# A nanobody against a Symbiodinium YchJ-like domain, side chain by side chain

The most distinctive residue in this site is an arginine on one of the target's strands, within reach of both CDR1 and CDR3 of the nanobody. The target is the YchJ-like middle NTF2-like domain-containing protein from Symbiodinium, possibly just one domain of it. All structures and binding effects here are computed, and none has been measured.

Target sequence: MRSPQSTRCPCLSGKHYKVCCRQVHKDLTAADTPEKMARARFSALAMKKYDFLIDTTHSTHVDFQEDRQAWKKQIVRNNRGFRYIGLNVTASEQREEDLYAVTIEAAAEPEKVSDVPKVLLLQECSLYRREGETWKYVAAEGLKREVVEGAGSAQQLAGLPGG

Starting nanobody: QVQLQESGGGLVQAGGSLRLSCAASGINIEFSILAWYRQTPGKQRERIAIILHDGRTKYVDSVKGRFTISRDDAKNTMYLQMNSLIPEDTAVYYCNLQLPNPNGGEQFWGRGTQVTVSS

Structure prediction before any mutation:
Amino acid sequence: MRSPQSTRCPCLSGKHYKVCCRQVHKDLTAADTPEKMARARFSALAMKKYDFLIDTTHSTHVDFQEDRQAWKKQIVRNNRGFRYIGLNVTASEQREEDLYAVTIEAAAEPEKVSDVPKVLLLQECSLYRREGETWKYVAAEGLKREVVEGAGSAQQLAGLPGG
Amino acid sequence: QVQLQESGGGLVQAGGSLRLSCAASGINIEFSILAWYRQTPGKQRERIAIILHDGRTKYVDSVKGRFTISRDDAKNTMYLQMNSLIPEDTAVYYCNLQLPNPNGGEQFWGRGTQVTVSS
């Protein structure tokens, strides 16, 4: 019997991973919209597929690094001790001819169990521009962080299934 | 407008001690990963100590047993206690803050504080 987590896409689209973000993880051009790329990047983050994050970061991103190994190590360090548990895409809009904005709410939680569950809610507007035929992440705007106690409230805010 | 400000650096004789502070503003350090780096001229920055949001720490061998990283989330500040200093500890010391974000996390740097250990 498969667990719901083992078959459901981490991006919380409601689809199974293999017919959702896996398609983009196998072929970047399968993300024909910036929203699909944002979902695929979040799924990659949740699954610790950090090479996908590097491959889908626009060359003009301020943190773009030629040294791929150093960049990957930094991503590992930035996320040590946390897991990503939810995503809610709240808007997708064109800002300029070749610039799209995908507004998201994401949830992360400490991997180590504590007496009082706490969840980090992360809101941002992720900007995307094409590089060739592929949507690439360019920058974030309006990043907000909020600590929420109680898993039920955090799940609702991040679009996670109710507890 | 995240800012990290180091203080407590200066000149000290070998064998002495210093305590560095890093005060954060524009961001809450709760759930952050905090680190101290140091850099000597002509070399890359080296991470020498890290403290996770749950208090776990790790040090490079050259400072183990002599340096202690700590955090006070209520004061939005982290510290580096440096004991038994040697001339090789002379460097600019930088505080670093890392947080999860939906795109692989991000980090912030302080401006650095000079530590000089005379023999």
């Amino acid at each position: 019997m498969r667990s719901p987590q083992s078959t459901r896409c981490p991006c919380l689209s409601g689809k199974h991973y293999k017919v959702c973000c896996r398609q983009v993880h196998k072929d970047l051009t399968a993300a024909d919209t910036p929203e699909k790329m944002a979902r695929a990047r979040f799924s990659a983050l949740a699954m610790k597929k950090y090479d996908f994050l590097i491959d889908t970061t626009h060359s003009t991103h301020v943190d773009f690094q030629e040294d791929r190994q150093a960049w990957k190590k930094q991503i590992v360090r930035n996320n040590r001790g946390f897991r990503y548990i939810g995503l809610n895409v709240t808007a997708s809009e064109q800002r300029e001819e070749d610039l799209y904005a995908v507004t998201i709410e994401a949830a992360a939680e400490p991997e180590k169990v504590s007496d009082v569950p706490k969840v980090l809610l992360l809101q941002e507007c992720s900007l995307y521009r094409r590089e060739g035929e592929t949507w690439k992440y360019v920058a974030a705007e309006g990043l907000k962080r909020e600590v929420v106690e109680g898993a039920g409230s955090a799940q609702q805010l991040a679009g996670l299934p109710g507890g | 407008q995240v800012q990290l400000q180091e203080s407590g650096g200066g000149l000290v004789q070998a064998g002495g001690s210093l305590r560095l502070s890093c005060a954060a503003s524009g961001i809450n350090i709760e759930f952050s990963i905090l680190a101290w780096y140091r850099q000597t001229p002509g070399k890359q920055r080296e991470r020498i100590a890290i403290i996770l949001h749950d208090g776990r720490t790790k040090y490079v061998d050259s400072v183990k047993g002599r340096f202690t990283i700590s955090r006070d989330d209520a004061k939005n500040t982290m510290y580096l206690q440096m004991n038994s200093l040697i001339p090789e500890d002379t460097a600019v010391y930088y505080c670093n803050l890392q947080l999860p974000n939906p795109n692989g996390g991000e980090q912030f740097w302080g401006r650095g504080t000079q530590v000089t250990v005379s023999s």

Numbering runs sequentially along each chain, with no antibody scheme, which makes that arginine target R145. Nearby, the nanobody's CDR3 reaches between the target's helices and strands. Residues belong to the nanobody unless marked as the target's. Each mutant is built on and compared with the template, meaning the best design so far.

## The tip and base of CDR3

The first mutant combines D54Q and N103L. D54 in CDR2 only grazes target K112, while N103 at the CDR3 tip hydrogen-bonds to target R41, E124 and S126 and rests against target Y137. The prediction flags a possible affinity loss, so the template stays. No reliable binding pose emerges. Leucine's side chain cannot make those hydrogen bonds, which makes N103L the likelier cause, though the two mutations are not separated.

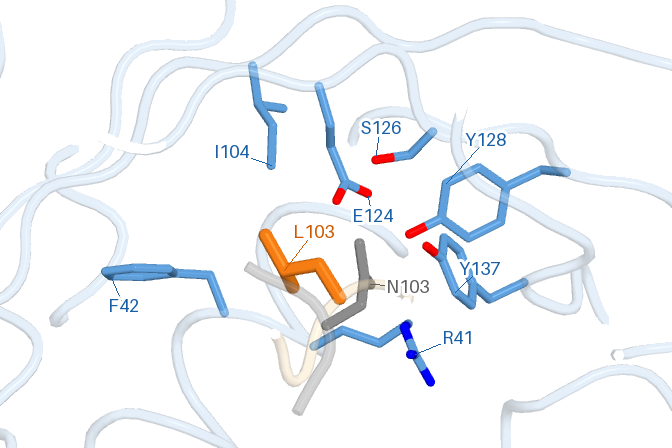
N103L near target R41, E124, S126 and Y137, with the old side chain gray, the new one orange and target residues blue. Each close-up shows one of several predicted models, with close polar atoms joined by dashes; the description keeps to bonds found in a majority of the models.

Q98E changes a glutamine at the base of CDR3 that brushes target R77 and N78. Here is the call: predicted binding is flat, and the mutation is not kept. E98 forms a salt bridge with target R77, but E106 loses its own with target R145. These and other small shifts may cancel out.

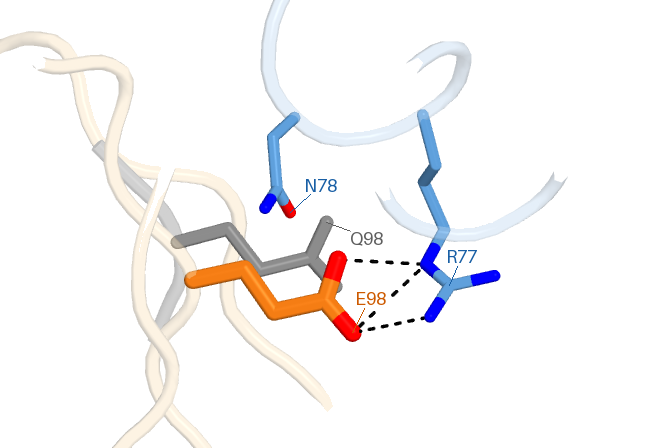
Q98E beside target R77 and N78.

L99E and P100E come together. L99 leans on target R145, and P100 sits against target F82, Y84 and L120 while making a backbone hydrogen bond to target R145. There is reason to expect far weaker binding, and the pair is dropped. The model cannot place this mutant with confidence. Plausibly, bringing adjacent carboxylates up to a greasy patch costs more in desolvation than the nearby arginine repays.

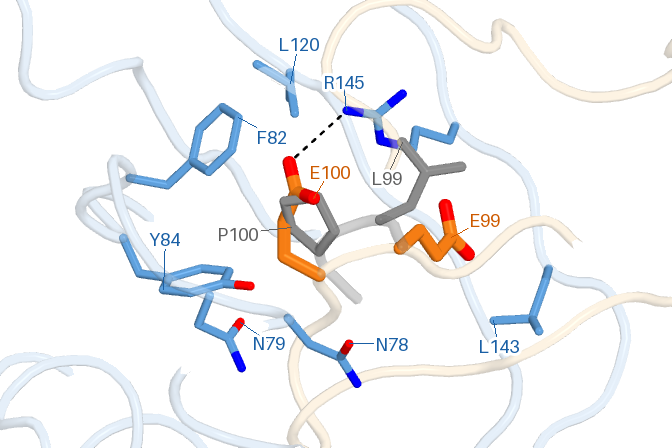
L99E and P100E with target F82, Y84, L120 and R145.

## The arginine rim and the pocket beside it

I27L swaps isomers at a CDR1 position that just reaches target R145. The prediction flags a possible no-op for affinity, so I27 stays. Leucine makes no lasting contact, and there was probably little to lose.

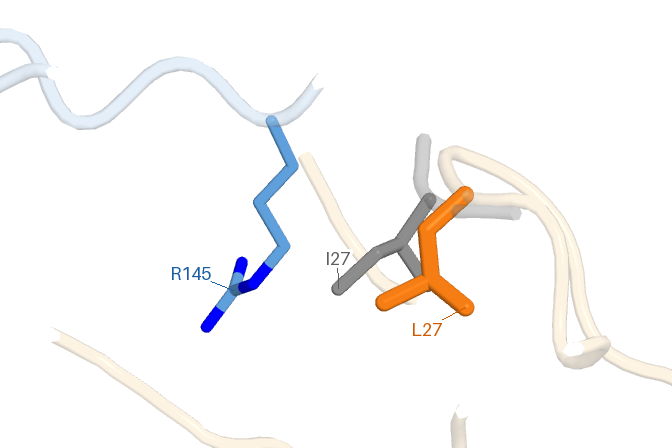
I27L next to target R145.

L52N and L99F replace leucines that lie against target R80 and R145, respectively. The computed call is that binding is flat, and neither is kept. N52 lets go of the target, while F99 reaches target L120 and L122 as well as R145, and P100 loses its backbone hydrogen bond. The extra packing may simply offset those losses.

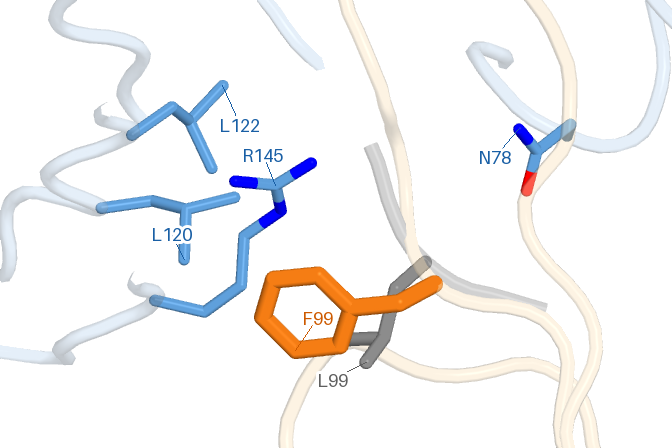
L99F among target L120, L122 and R145.

G104P alters the glycine just past the tip, whose backbone hydrogen-bonds to target N78 and N79. Expect weaker binding from this one, so glycine stays. No dependable pose is found. Proline adds bulk, lacks a backbone NH and restricts the turn, and any of these could unsettle a loop so close to the target's helix.

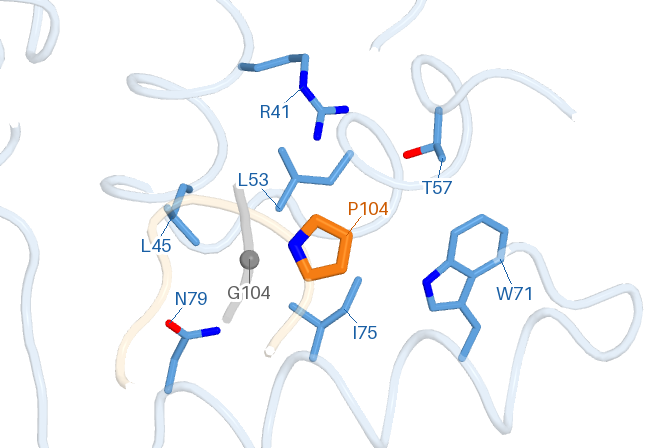
G104P laid onto the template's pose, near target L45, I75 and N79.

Next come I33Y, L52G and D54N. I33 in CDR1 and L52 in CDR2 both touch target R80, and D54 skims target K112. Binding is expected to be neither stronger nor weaker, and the template is unchanged. Y33 only grazes target R80, and the other two make no stable contact, suggesting that this packing contributes little.

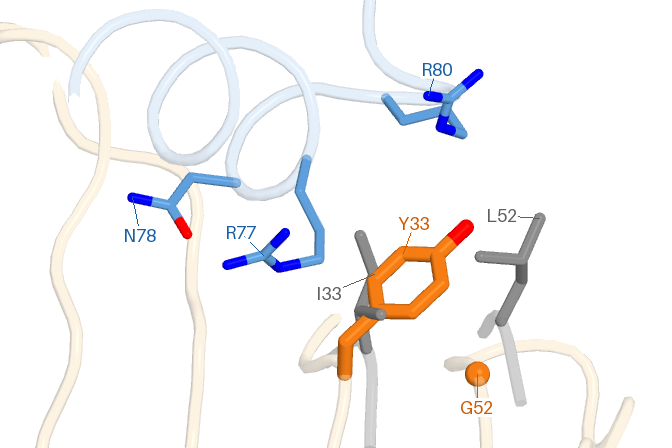
I33Y and L52G near target R77, N78 and R80.

P102R is paired with E106I. P102 nestles in a pocket formed by target I104, A106, L122 and E124, and E106 forms a salt bridge with target R145. The prediction flags a large affinity loss, and both are discarded. There is no trustworthy pose to inspect, but a long, charged arginine seems a poor match for a compact, mostly hydrophobic pocket. Removing the salt bridge may add to the cost.

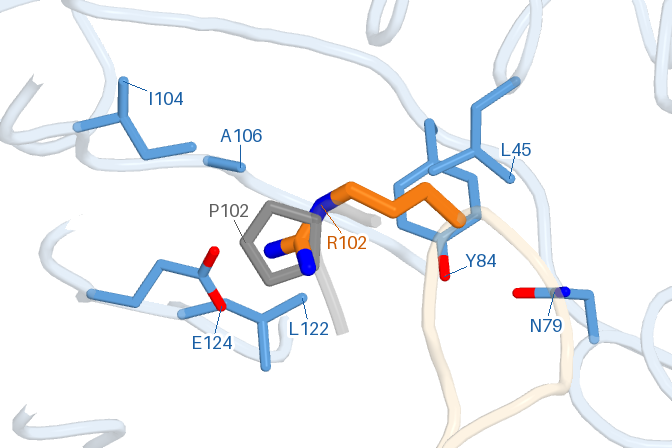
P102R laid onto the template's pose, among target I104, A106, L122 and E124.

## The strand around target R145 and the neighbouring helix

N101T changes a CDR3 residue whose contact is a backbone hydrogen bond to target Y84. Here is the call: predicted binding is up, and this mutant becomes the template. T101 keeps that bond and adds packing against target L143, probably through its methyl group. N28, E30 and F31 gain backbone hydrogen bonds to target R145, while P100 loses its bond there and E106 its salt bridge. Part of the benefit may therefore come from how CDR1 settles.

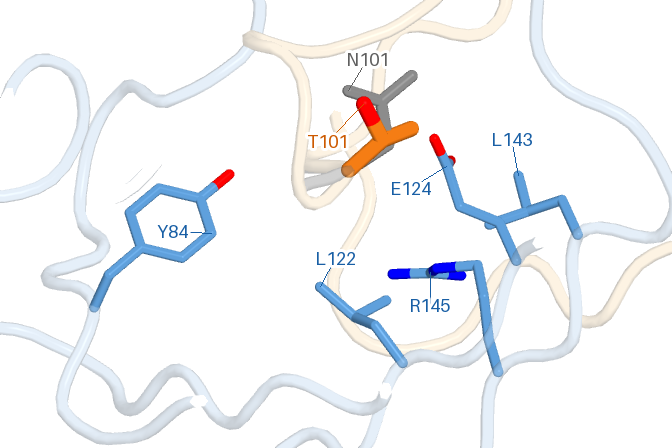
N101T with target Y84, L143 and R145.

F31Y, S32N and P102G arrive together. F31 now touches target F82, P110, K118, L120 and V147, S32 skims target R145, and P102 occupies its pocket. There is reason to expect much weaker binding, so none is carried forward. The pose is uncertain. Glycine would leave the pocket empty and loosen the loop, a plausible cause, although the CDR1 mutations could share the blame.

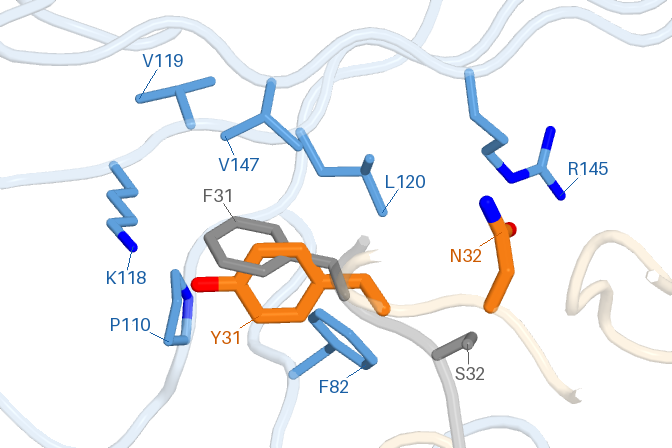
F31Y and S32N near target F82, P110, K118, R145 and V147.

L52T shortens the CDR2 side chain resting on target R80. The model flags no real change in affinity, and leucine stays. T52 has no persistent contact, while D54 picks up a salt bridge with target K112. Again, position 52 seems to matter little.

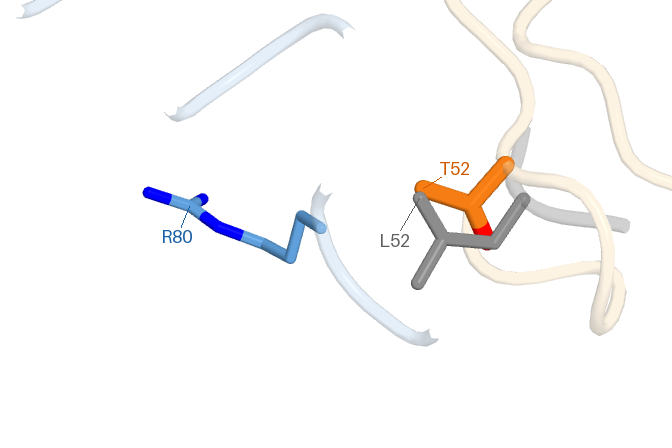
L52T beside target R80.

I33V and L99V trim side chains that touch target R80 and R145, respectively. The computed call is that binding is up, and both join N101T in the template. V99 still touches target R145, but V33 now lies against target R77, as do I50 and L52. G104 loses its bond to target N78. Smaller side chains may let the nanobody sit more snugly on the helix, though neither valine can be credited alone.

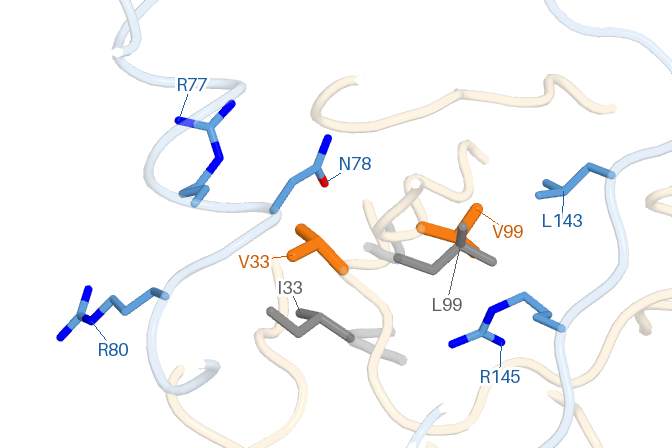
I33V and L99V with target R77, R80 and R145.

## The pocket and its polar wall

R56Y, P102H and N103Q are combined. R56 in CDR2 sits near the like-charged target R80, P102 is in its pocket, and N103 bonds to target R41, E124 and S126. Expect weaker binding here, and the template stays. Y56 makes no lasting contact, but H102 packs into the pocket and hydrogen-bonds to target E124, and Q103 keeps the asparagine's partners. The contacts do not explain the loss, and strain from larger tip residues is only a guess.

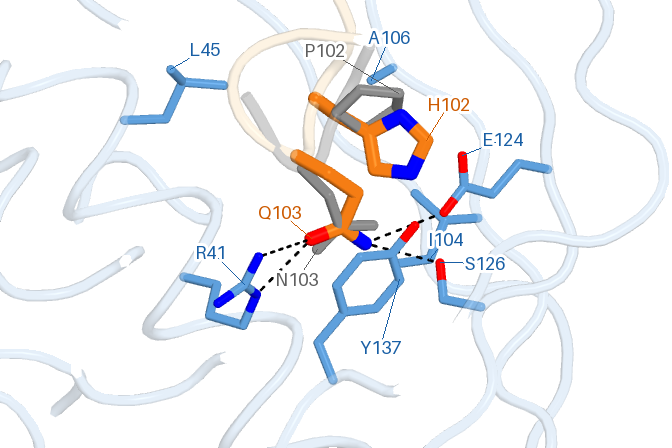
P102H and N103Q among target R41, I104, A106, E124 and S126.

P102G and G104R change the pocket proline and the glycine whose backbone bonds to target N79. The prediction flags a large drop in affinity, and the pair is rejected. No convincing pose is obtained. The likely trouble is that bulk is removed where the target has room and added where it has little.

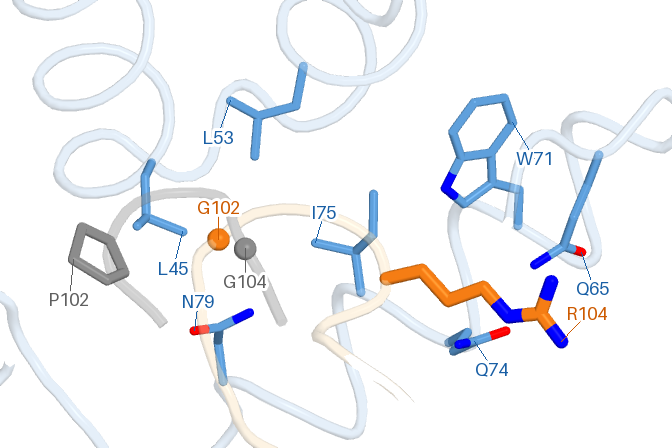
P102G and G104R laid onto the template's pose, near target L45, W71, I75 and N79.

I27V, P102R and N103F alter a CDR1 residue now resting on target R145, the pocket proline and the hydrogen-bonding asparagine. The call is that predicted binding is far down, so none is kept. The model again settles on no clear pose. Charge in the greasy pocket and a phenyl ring against the polar wall probably mismatch both surfaces.

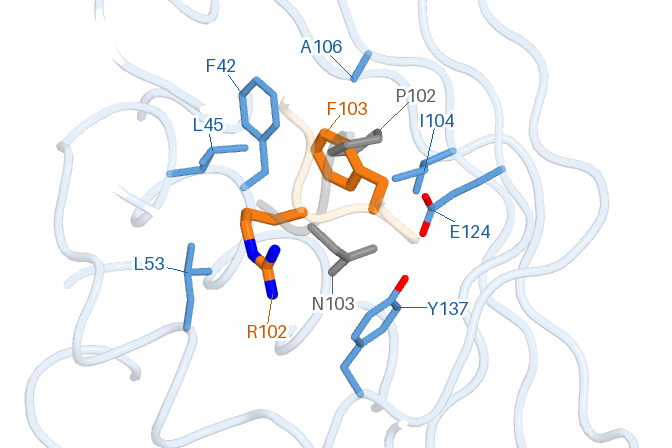
P102R and N103F near target F42, I104, A106, E124 and Y137.

## The patch around target F82 and its flanks

R56E reverses the charge near target R80, and P100F replaces a proline that now touches just target L120. There is reason to expect about the same binding, and the template stands. E56 forms a salt bridge with target R80. F100 spreads across target N78, F82, Y84, A108, L120 and L122, with a backbone hydrogen bond to target R145. The contact picture does not explain why these additions bring no predicted gain.

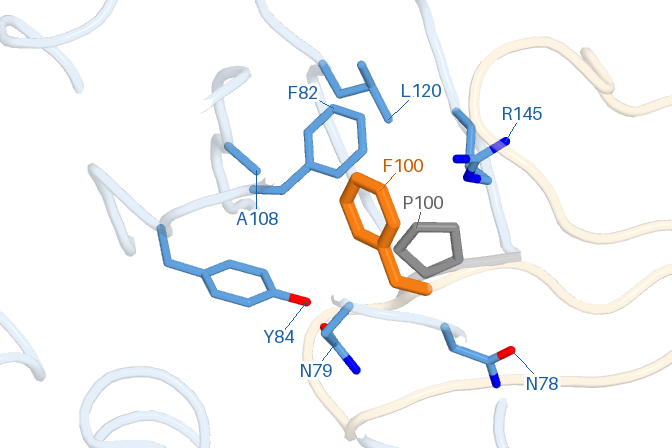
P100F among target N78, F82, Y84, A108 and L120.

F31Y, this time alone, adds a hydroxyl to the ring lying on target F82, P110, K118 and V147. It is flagged as a predicted no-op, so phenylalanine stays. Y31 keeps those neighbours and makes a backbone hydrogen bond to target R145. Either ring seems to serve, which points toward P102G or S32N as the trouble in the earlier triple mutant.

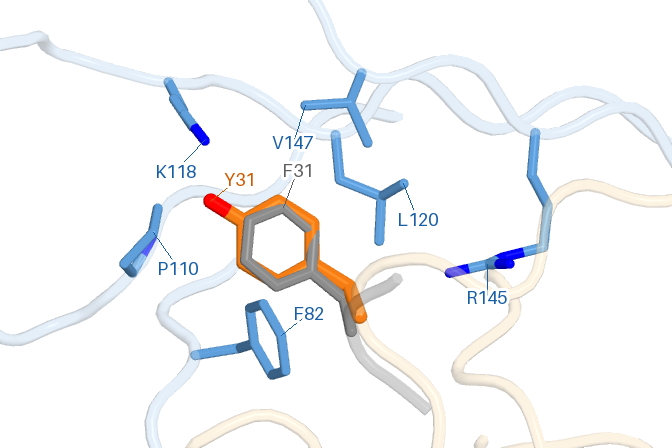
F31Y against target F82, P110, K118 and V147.

N28T, Q98E and P100A are tried together. N28 has a backbone hydrogen bond to target R145, Q98 rests on target Q74, and P100 touches target L120. Here is the call: predicted binding is up, and all three enter the template. T28 lies against target R145, and A100 makes a backbone hydrogen bond to it. E98 hydrogen-bonds to target Q74 and forms a salt bridge with target R77, while N103 gains a backbone bond to target R41. Q98E alone was neutral on the starting design, so the gain may depend on its companions or on the changed template.

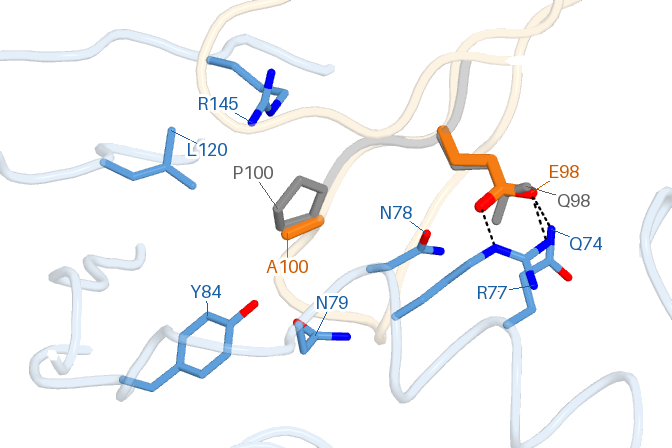
Q98E and P100A with target Q74, R77, L120 and R145.

## The whole interface

The best design overall carries N28T, I33V, Q98E, L99V, P100A and N101T, and is predicted to bind far better than the starting nanobody, in a confidently modelled pose.

Final sequence: QVQLQESGGGLVQAGGSLRLSCAASGITIEFSVLAWYRQTPGKQRERIAIILHDGRTKYVDSVKGRFTISRDDAKNTMYLQMNSLIPEDTAVYYCNLEVATPNGGEQFWGRGTQVTVSS

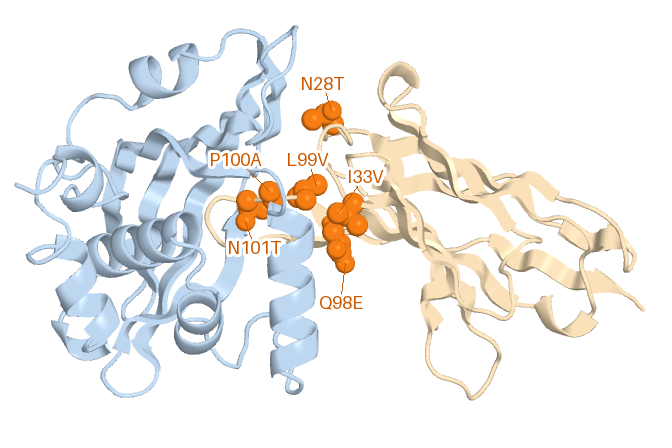
The final complex, with the target pale blue, the nanobody pale orange and side chains that differ from the start as orange spheres.

The predictions favor keeping the CDR3 tip intact: a compact proline at 102 against target I104, A106 and L122, an asparagine at 103 bonding to target R41, E124 and S126, and a glycine at 104 beside target N79. Every mutant that alters this tip is predicted to bind worse, although only G104P is tested alone. Just before the tip, threonine at 101, against target L143, gives the one predicted gain traceable to a single mutation.

Around that core, the predictions favor an aromatic ring at 31, valines at 33 and 99 as a pair, and glutamate at 98 facing target R77 in the company of T28 and A100. Positions 52 and 54 look like minor contributors. They disfavor paired acids at 99 and 100, proline at 104, and combinations that bring bulk or charge into the tip or strip it of its proline or hydrogen bonds.